Interviewer: The target is an NmrA family NAD(P)-binding protein from Actinomycetes: MWTIIKPGFFMENFRLDASYLLPRGVEGGIVSVLKPSTRLSLVAVHDIGVTVAAAVAEPARFHRVELELASDHLPMTAIAETLGRALGAPLTAPDMTEAEALAAGMPAYAGLSMELMNLAGQPARPEFARELGIPLTSFETWTRTGL

The starting design is an antibody Fv: VH: QVQLQESGPGLVKPSETLSLTCTVSGGSIKERGKRWGWIRQPPGKGLEWIGSIVFTGYTFYNPSLKSRVTISVDTSKNQFSLKMNSMTAADTAVYYCARSSFGKSKSKPNIWYSYFDYWGQGTLVTVSS VL: QSALTQPPSVSGAPGQRVAISCTGSSANIGGGSSVHWYQQLPRTAPKLLIYGNSKRPSGVPDRFSGSQSGTSASLVITGLQPEDEADYFCQSYDVSQKALVFGTGTKVTVL

Predicted structure:
Amino acid sequence: MWTIIKPGFFMENFRLDASYLLPRGVEGGIVSVLKPSTRLSLVAVHDIGVTVAAAVAEPARFHRVELELASDHLPMTAIAETLGRALGAPLTAPDMTEAEALAAGMPAYAGLSMELMNLAGQPARPEFARELGIPLTSFETWTRTGL
Amino acid sequence: QVQLQESGPGLVKPSETLSLTCTVSGGSIKERGKRWGWIRQPPGKGLEWIGSIVFTGYTFYNPSLKSRVTISVDTSKNQFSLKMNSMTAADTAVYYCARSSFGKSKSKPNIWYSYFDYWGQGTLVTVSS
Amino acid sequence: QSALTQPPSVSGAPGQRVAISCTGSSANIGGGSSVHWYQQLPRTAPKLLIYGNSKRPSGVPDRFSGSQSGTSASLVITGLQPEDEADYFCQSYDVSQKALVFGTGTKVTVL
């Protein structure tokens, strides 16, 4: 009896206290090498917990399931607009080089993984968890409750 | 034209909680691209940003005060509020509410800035037994 | 210590030019954070005077100008008038403090 849950990009990475996507606060804007059109398979940490709880409660339904878990699937442009609405700021999706992003405070370890997301995307989709009856948190809802 | 007005008690006892409300008129607290802030000024001294709130409920706090400050918004009343716990004599000040607007840096893309474009008249809060 | 330092006072005769410095660091002005200026007349609330380093809101006379260079900013008042006697504060964002910060304030006296 086993289940594998493969979560996507944590929505919590966009929190100011994470010092990851907004390393210079809101005024410094989003800092990343993710292209404006790059789509992220976003997951709220809460939805991971709900998924684990469901798998424990119904082991037969989740037996031998490998779930690519996402709560939402959005381009960086939609992420920036939604985040900006929540933070009261005119955020835009950056289109910057790695050198520019590093100079603006992007952590050195982030660049390779983000470039892989630009090239190959992420496999998780909200439909996969939805087919298992798991309630999901949209990015917009998460910005009101978890940001 | 947007107007802001502070209201609340002018006297607070040491260790008690300050509670202030700012009423917005001539405009909506739900206006996109705005934040609603609290700034204080001890008598004869400079200005200190306390924190700001977006109508969505998201808050920004001065880290030096964060442990004892709560800012909230009531969009149905077009108001936002400040609570500050554990008041001491050092907290005696004029308290202002203000609106922030944003602009974009011309020389550095993806950087923008915020400034306070409308201020309330201020209310003096004295901490004394 | 304040992140933005201003001279405590400056003075000038009517019609003269005065300048007020706002000295910061790489964590604020030097890192690209814009500087804003507020005028506070006696017993009144602050009023926005300059934003975005050099922009004037509607209704502010063009004898007020702002500039930024390196880690510092400057507010210049030309043609000084008696009604310009007030306190002046700069304001910016400091990335190390993760806070909006105000300068220490400058009293302008018109002689």
């Amino acid at each position: 009896m086993w289940t594998i849950i493969k979560p996507g990009f944590f929505m919590e990475n966009f929190r100011l206290d994470a010092s990851y996507l907004l390393p210079r606060g809101v005024e410094g804007g989003i800092v990343s090498v993710l292209k404006p059109s790059t789509r992220l398979s976003l997951v709220a940490v809460h939805d991971i917990g709900v998924t684990v709880a469901a798998a424990v409660a119904e082991p037969a339904r989740f037996h031998r399931v490998e779930l690519e878990l996402a709560s939402d699937h959005l381009p960086m442009t939609a992420i920036a607009e939604t985040l900006g609405r929540a933070l009261g700021a005119p955020l835009t999706a950056p289109d910057m080089t790695e050198a520019e992003a590093l100079a603006a405070g992007m952590p050195a370890y982030a660049g390779l993984s983000m470039e892989l997301m630009n090239l190959a995307g992420q496999p998780a989709r909200p439909e996969f968890a939805r087919e298992l009856g798991i309630p999901l948190t949209s990015f917009e809802t998460w910005t009101r409750t978890g940001l | 034209q947007v107007q802001l007005q502070e209201s609340g008690p002018g006297l607070v006892k040491p260790s008690e909680t300050l509670s202030l409300t700012c009423t917005v008129s001539g405009g909506s607290i739900k206006e996109r691209g705005k934040r609603w802030g609290w700034i204080r000024q001890p008598p004869g001294k400079g200005l200190e940003w306390i924190g700001s709130i977006v109508f969505t409920g998201y808050t920004f706090y001065n880290p030096s005060l964060k442990s004892r400050v709560t800012i909230s918004v009531d969009t149905s009343k077009n108001q936002f509020s400040l609570k500050m716990n554990s008041m001491t004599a050092a907290d005696t000040a004029v308290y202002y509410c203000a609106r922030s607007s944003f602009g974009k840096s011309k020389s550095k893309p993806n950087i923008w800035y915020s400034y306070f474009d409308y201020w309330g008249q201020g209310t003096l809060v004295t901490v004394s037994s | 210590q304040s992140a933005l330092t201003q001279p405590p006072s400056v003075s000038g005769a009517p019609g003269q030019r005065v300048a007020i410095s706002c000295t910061g660091s790489s964590a604020n002005i030097g890192g690209g954070s814009s500087v804003h200026w507020y005028q506070q007349l006696p017993r009144t609330a602050p009023k926005l005077l300059i934003y975005g380093n050099s922009k004037r809101p509607s209704g502010v006379p063009d004898r007020f100008s702002g500039s930024q260079s390196g880690t510092s900013a400057s507010l210049v008042i030309t043609g000084l008038q008696p009604e310009d006697e007030a306190d002046y504060f700069c304001q910016s964002y400091d990335v190390s403090q993760k806070a909006l910060v105000f300068g220490t304030g400058t009293k302008v006296t018109v002689l």

How does it sit?

Designer: All structures and binding effects here are computed, not observed. Numbering is sequential along the heavy chain (HC) and light chain (LC). HC V54, Y58 and F60 gather around target L87, while HC R35 and T56 hydrogen-bond to the backbone nearby. The third HC loop spans target R24 to I30 and G88 to P90. LC Y93 and V95 touch target E27 and R24, respectively.

Interviewer: What happens with HC T to V at position 56 plus F to I at position 60?

Designer: Predicted binding is much weaker, with no reliable pose. Valine lacks the hydroxyl for T56's bond to the target A86 backbone, and isoleucine is smaller than the ring that lies against target L16, V26 and L87. Either loss could matter.

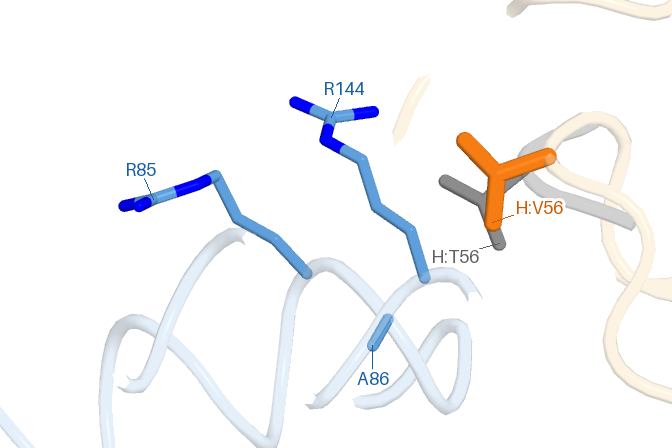
HC T to V at position 56 near target R85 and A86, with the old side chain gray, the new orange and the target blue. These views use one predicted model apiece and draw its polar contacts as dashes; only those that persist from model to model count as bonds in the text.

Interviewer: And HC Y to L at position 58?

Designer: It is far less likely to bind, by the model, which finds no convincing placement. The tyrosine rests on target L87 and L147, so hydrophobicity without its reach and shape seems insufficient.

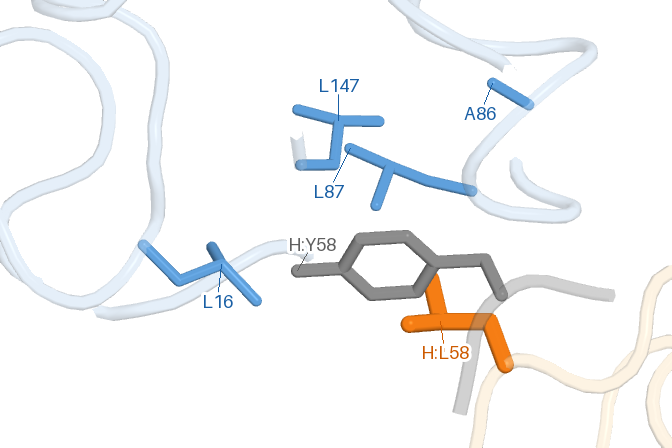
HC Y to L at position 58, with target L16, L87 and L147.

Interviewer: What about HC S to Y at position 114?

Designer: That variant comes out behind in the prediction. Serine's hydrogen bond to target E27 gives way to one with the target G88 backbone, and HC I111 leaves target R24. A small polar residue probably fits better.

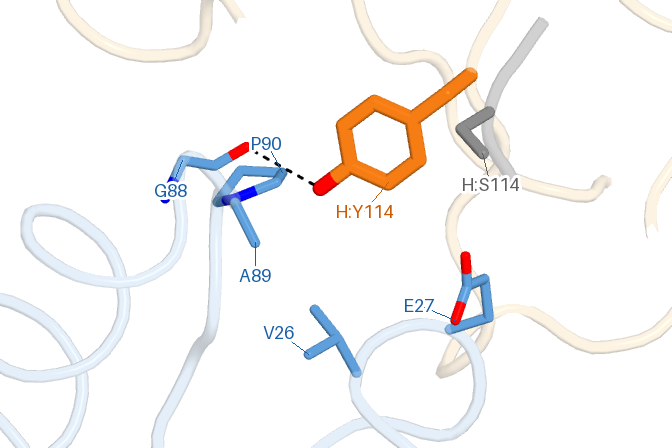
HC S to Y at position 114, with target E27 and G88.

Interviewer: Next door, HC Y to I at position 113?

Designer: Predicted binding is about the same. Isoleucine presses on target E27, which tyrosine only grazes, but HC W112 loses its packing there and HC I111 loses target R24. These may cancel out.

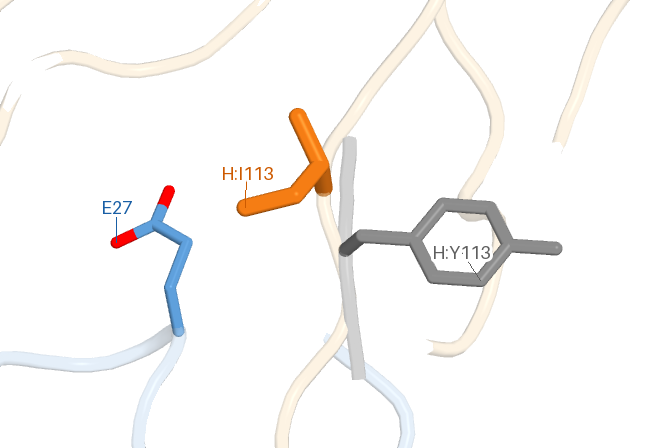
HC Y to I at position 113, with target E27.

Interviewer: Take HC Y to S at position 58 with F to W at position 60.

Designer: The pair is predicted to bind far more weakly, and no pose is dependable. Serine gives up the ring against target L87 and L147, while tryptophan may crowd target L16 and V26. Their effects can't be separated.

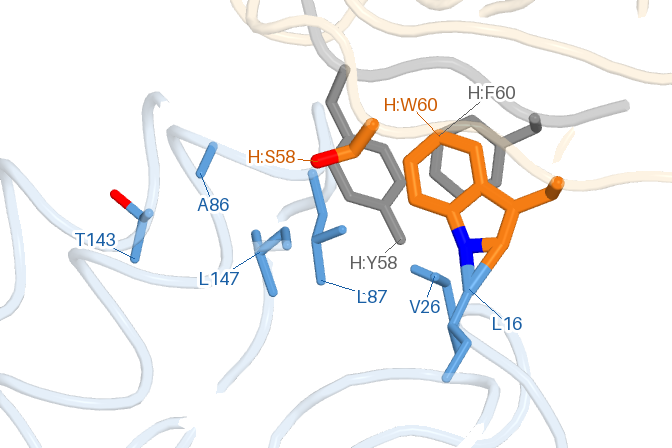
HC Y to S at position 58 and F to W at position 60, with target L16, V26, L87 and L147.

Interviewer: How does HC F to S at position 60 fare alone?

Designer: It is less likely to bind, by the model. Phenylalanine covers target L16, V26 and L87, whereas serine makes no lasting contact, presumably leaving that hydrophobic patch exposed. HC I111 also loses target R24.

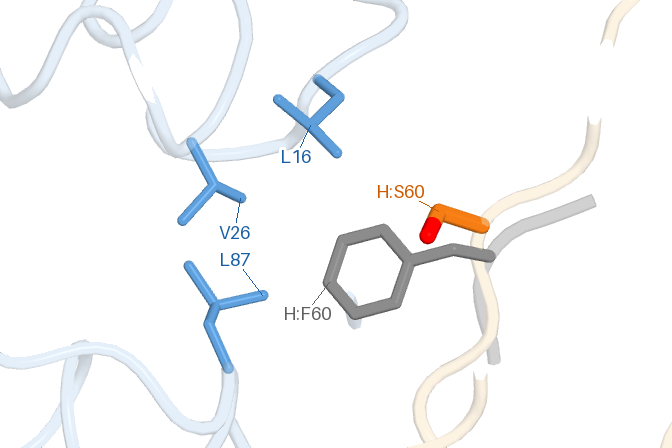
HC F to S at position 60, with target L16, V26 and L87.

Interviewer: Suppose we combine HC R to L at position 35 and F to D at position 102?

Designer: That falls far behind in the prediction, without a credible pose. Leucine can't make arginine's hydrogen bond to the target L87 backbone. Aspartate puts a charge where phenylalanine meets nonpolar target G88, A89 and P90. Both are plausible costs.

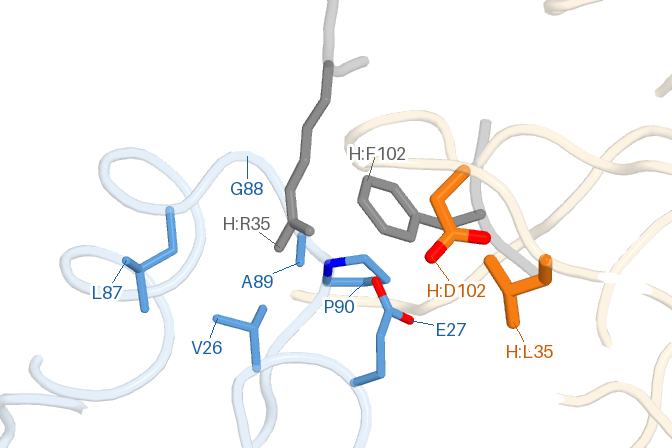
HC R to L at position 35 and F to D at position 102, with target L87 through P90.

Interviewer: And R to L at position 35 by itself?

Designer: Predicted binding is again much weaker, with no settled pose. This mutation suffices, which suggests the hydrogen bond to target L87 matters and leaves the aspartate's effect unknown.

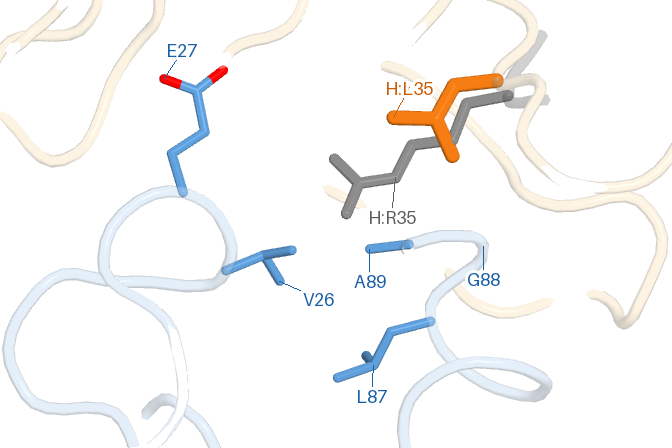
HC R to L at position 35, with target L87, G88 and A89.

Interviewer: On the LC, what does Y to W at position 93 do?

Designer: The prediction is essentially level with the parent sequence. Either ring lies against target E27. HC I111 loses target R24 again, so that contact looks dispensable.

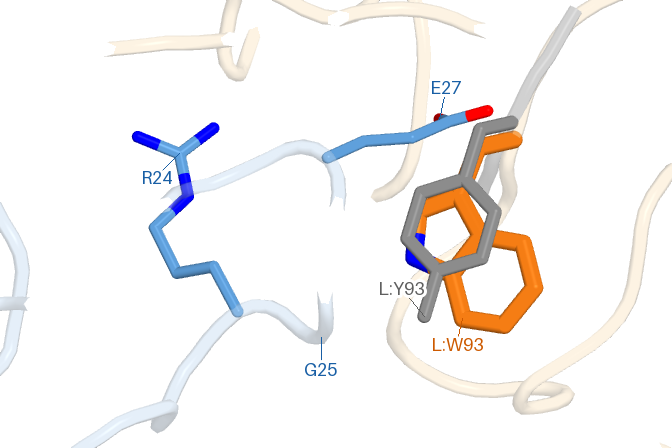
LC Y to W at position 93, with target R24, G25 and E27.

Interviewer: What of HC Y to L at position 58 with F to T at position 60?

Designer: This variant is much less likely to bind, by the model, and its placement is uncertain. Both rings beside target L87 are gone. The leucine alone does comparable harm, so threonine's share is unclear.

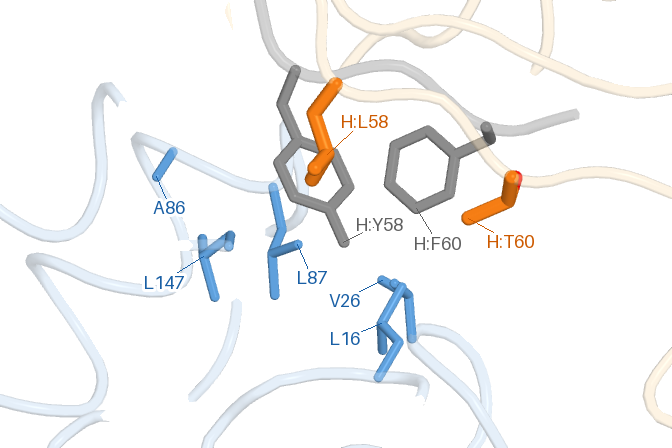
HC Y to L at position 58 and F to T at position 60, with target L16, V26, L87 and L147.

Interviewer: How about HC I to R at position 111?

Designer: It is predicted to bind more tightly and becomes the parent sequence. Isoleucine touches target R24, while arginine lies against target E27. That acidic neighbor may suit it, but the positive R24 is also close, so the contacts only partly explain the gain.

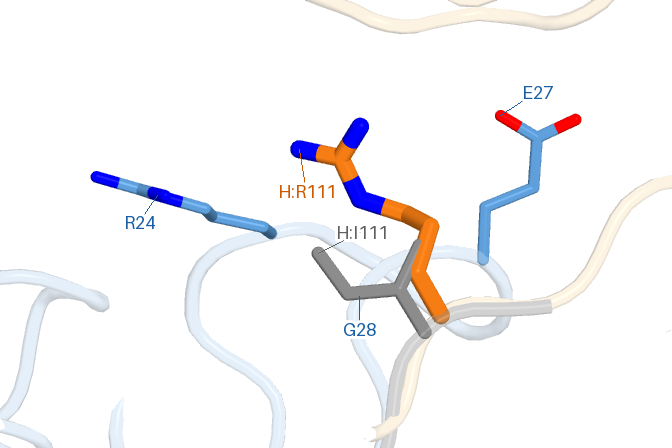
HC I to R at position 111, with target R24, E27 and G28.

Interviewer: On that parent sequence, HC V to W at position 54?

Designer: Predicted binding is much weaker. Tryptophan keeps valine's contacts with target L87 and G88 and adds a hydrogen bond to the target R85 backbone. LC V95 regains target R24, and HC R32 moves away from the like-charged R85. But HC T56 loses its bond to target A86, and HC F60 loses target V26. The bulk probably displaces those neighbors.

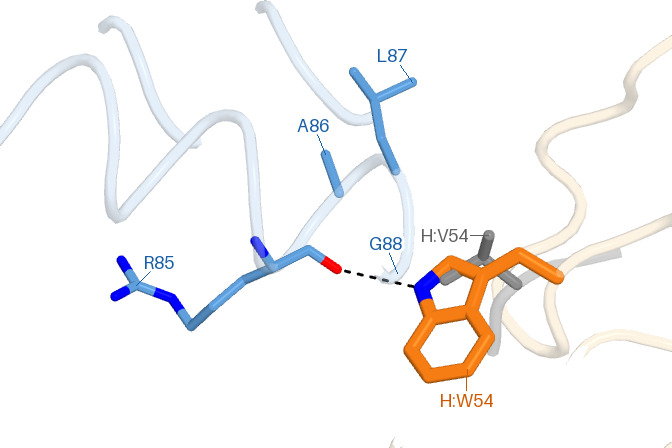
HC V to W at position 54, with target R85 through G88.

Interviewer: What happens with HC R to Q at position 35?

Designer: It comes out far ahead in the prediction and is carried forward. Glutamine keeps the hydrogen bond to the target L87 backbone and adds packing on target G88, while HC S114 recovers its bond to target E27. A shorter, neutral donor seems to fit better, and unlike leucine it preserves the bond.

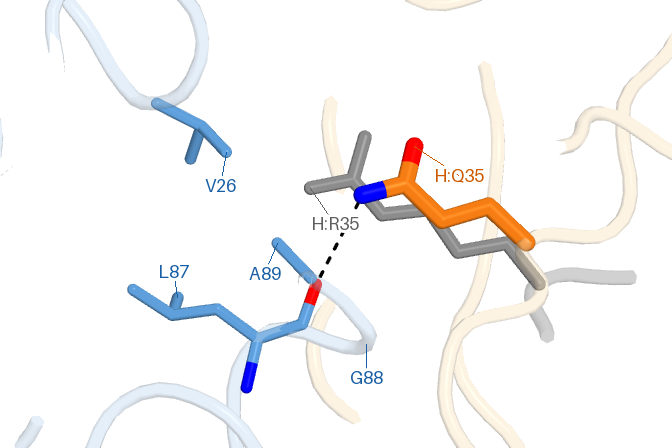
HC R to Q at position 35, with target L87, G88 and A89.

Interviewer: Then HC G to N at position 33 with K to F at position 108?

Designer: The model makes this more likely to bind, and both mutations join the parent sequence. Asparagine rests on target A89 and P90, where glycine only brushes G88 and A89. HC K34 and N110 gain hydrogen bonds to the backbones of target G88 and T92, respectively. Neither residue at 108 holds a steady contact, but an indirect effect is possible, so the credit stays with the pair.

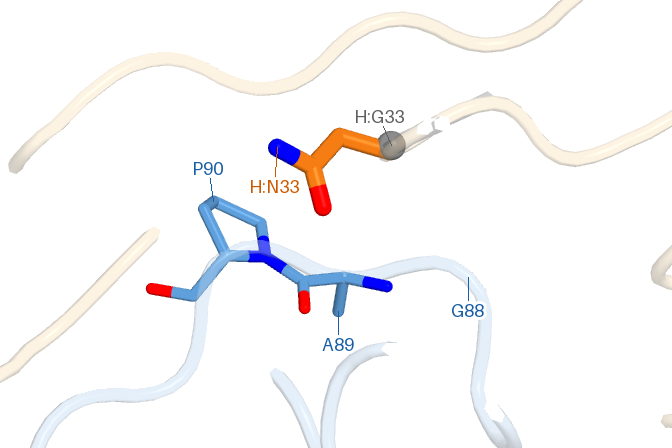
HC G to N at position 33, with target G88, A89 and P90.

Interviewer: And HC Y to N at position 58?

Designer: That is predicted to bind much more weakly, in a different pose. Tyrosine in the parent sequence contacts target L16, L87 and L147, while asparagine bonds to the backbone of target G28 and I30. Losing the ring apparently removes an anchor.

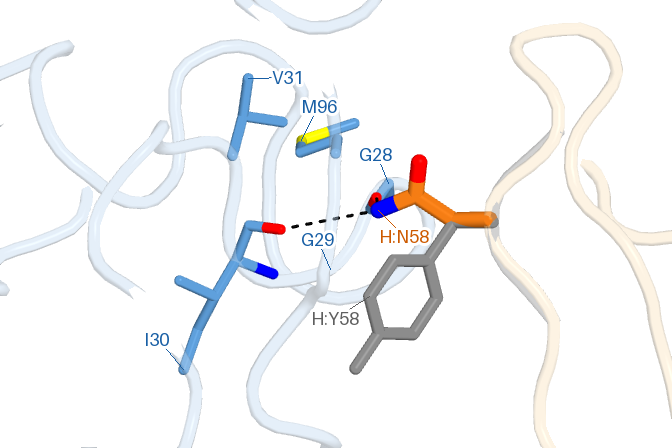
HC Y to N at position 58, with the old binder overlaid on the new pose near target G28 and I30.

Interviewer: Which design is best overall?

Designer: The one with HC N33, Q35, F108 and R111: VH: QVQLQESGPGLVKPSETLSLTCTVSGGSIKERNKQWGWIRQPPGKGLEWIGSIVFTGYTFYNPSLKSRVTISVDTSKNQFSLKMNSMTAADTAVYYCARSSFGKSKSFPNRWYSYFDYWGQGTLVTVSS VL: QSALTQPPSVSGAPGQRVAISCTGSSANIGGGSSVHWYQQLPRTAPKLLIYGNSKRPSGVPDRFSGSQSGTSASLVITGLQPEDEADYFCQSYDVSQKALVFGTGTKVTVL

Its predicted binding is far stronger than the starting design's, and its interface is modelled with confidence.

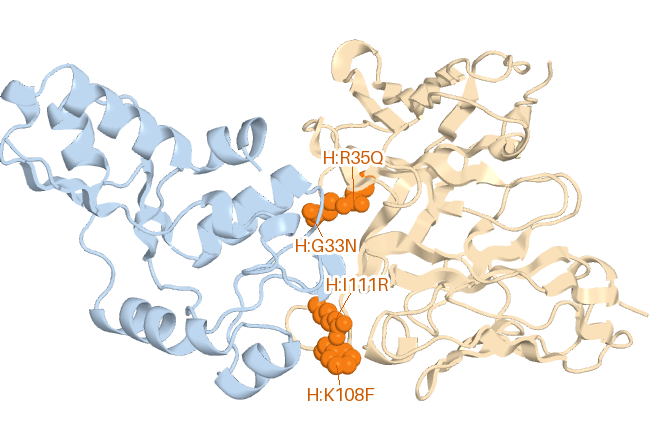
The final complex, with the target pale blue, the binder pale orange and the changed side chains as orange spheres.

Interviewer: So what does this target want?

Designer: The predictions favor aromatic cover for target L16, V26, L87 and L147, from tyrosine at HC 58 and phenylalanine at HC 60. They also favor hydrogen bonds to the backbone of target A86 to G88, with glutamine at HC 35 the best donor tried there and a compact valine at HC 54. HC T56, F102 and W112 contribute contacts, though none is tested alone.

Around target E27, they favor arginine at HC 111 and a small polar residue at HC 114, while HC 113 and LC 93 tolerate the swaps tried. HC N33 and F108 help as a pair. They disfavor removing the ring at HC 58 or 60, losing the donor at HC 35, and adding bulk at HC 54 or 114, even when it brings a new hydrogen bond.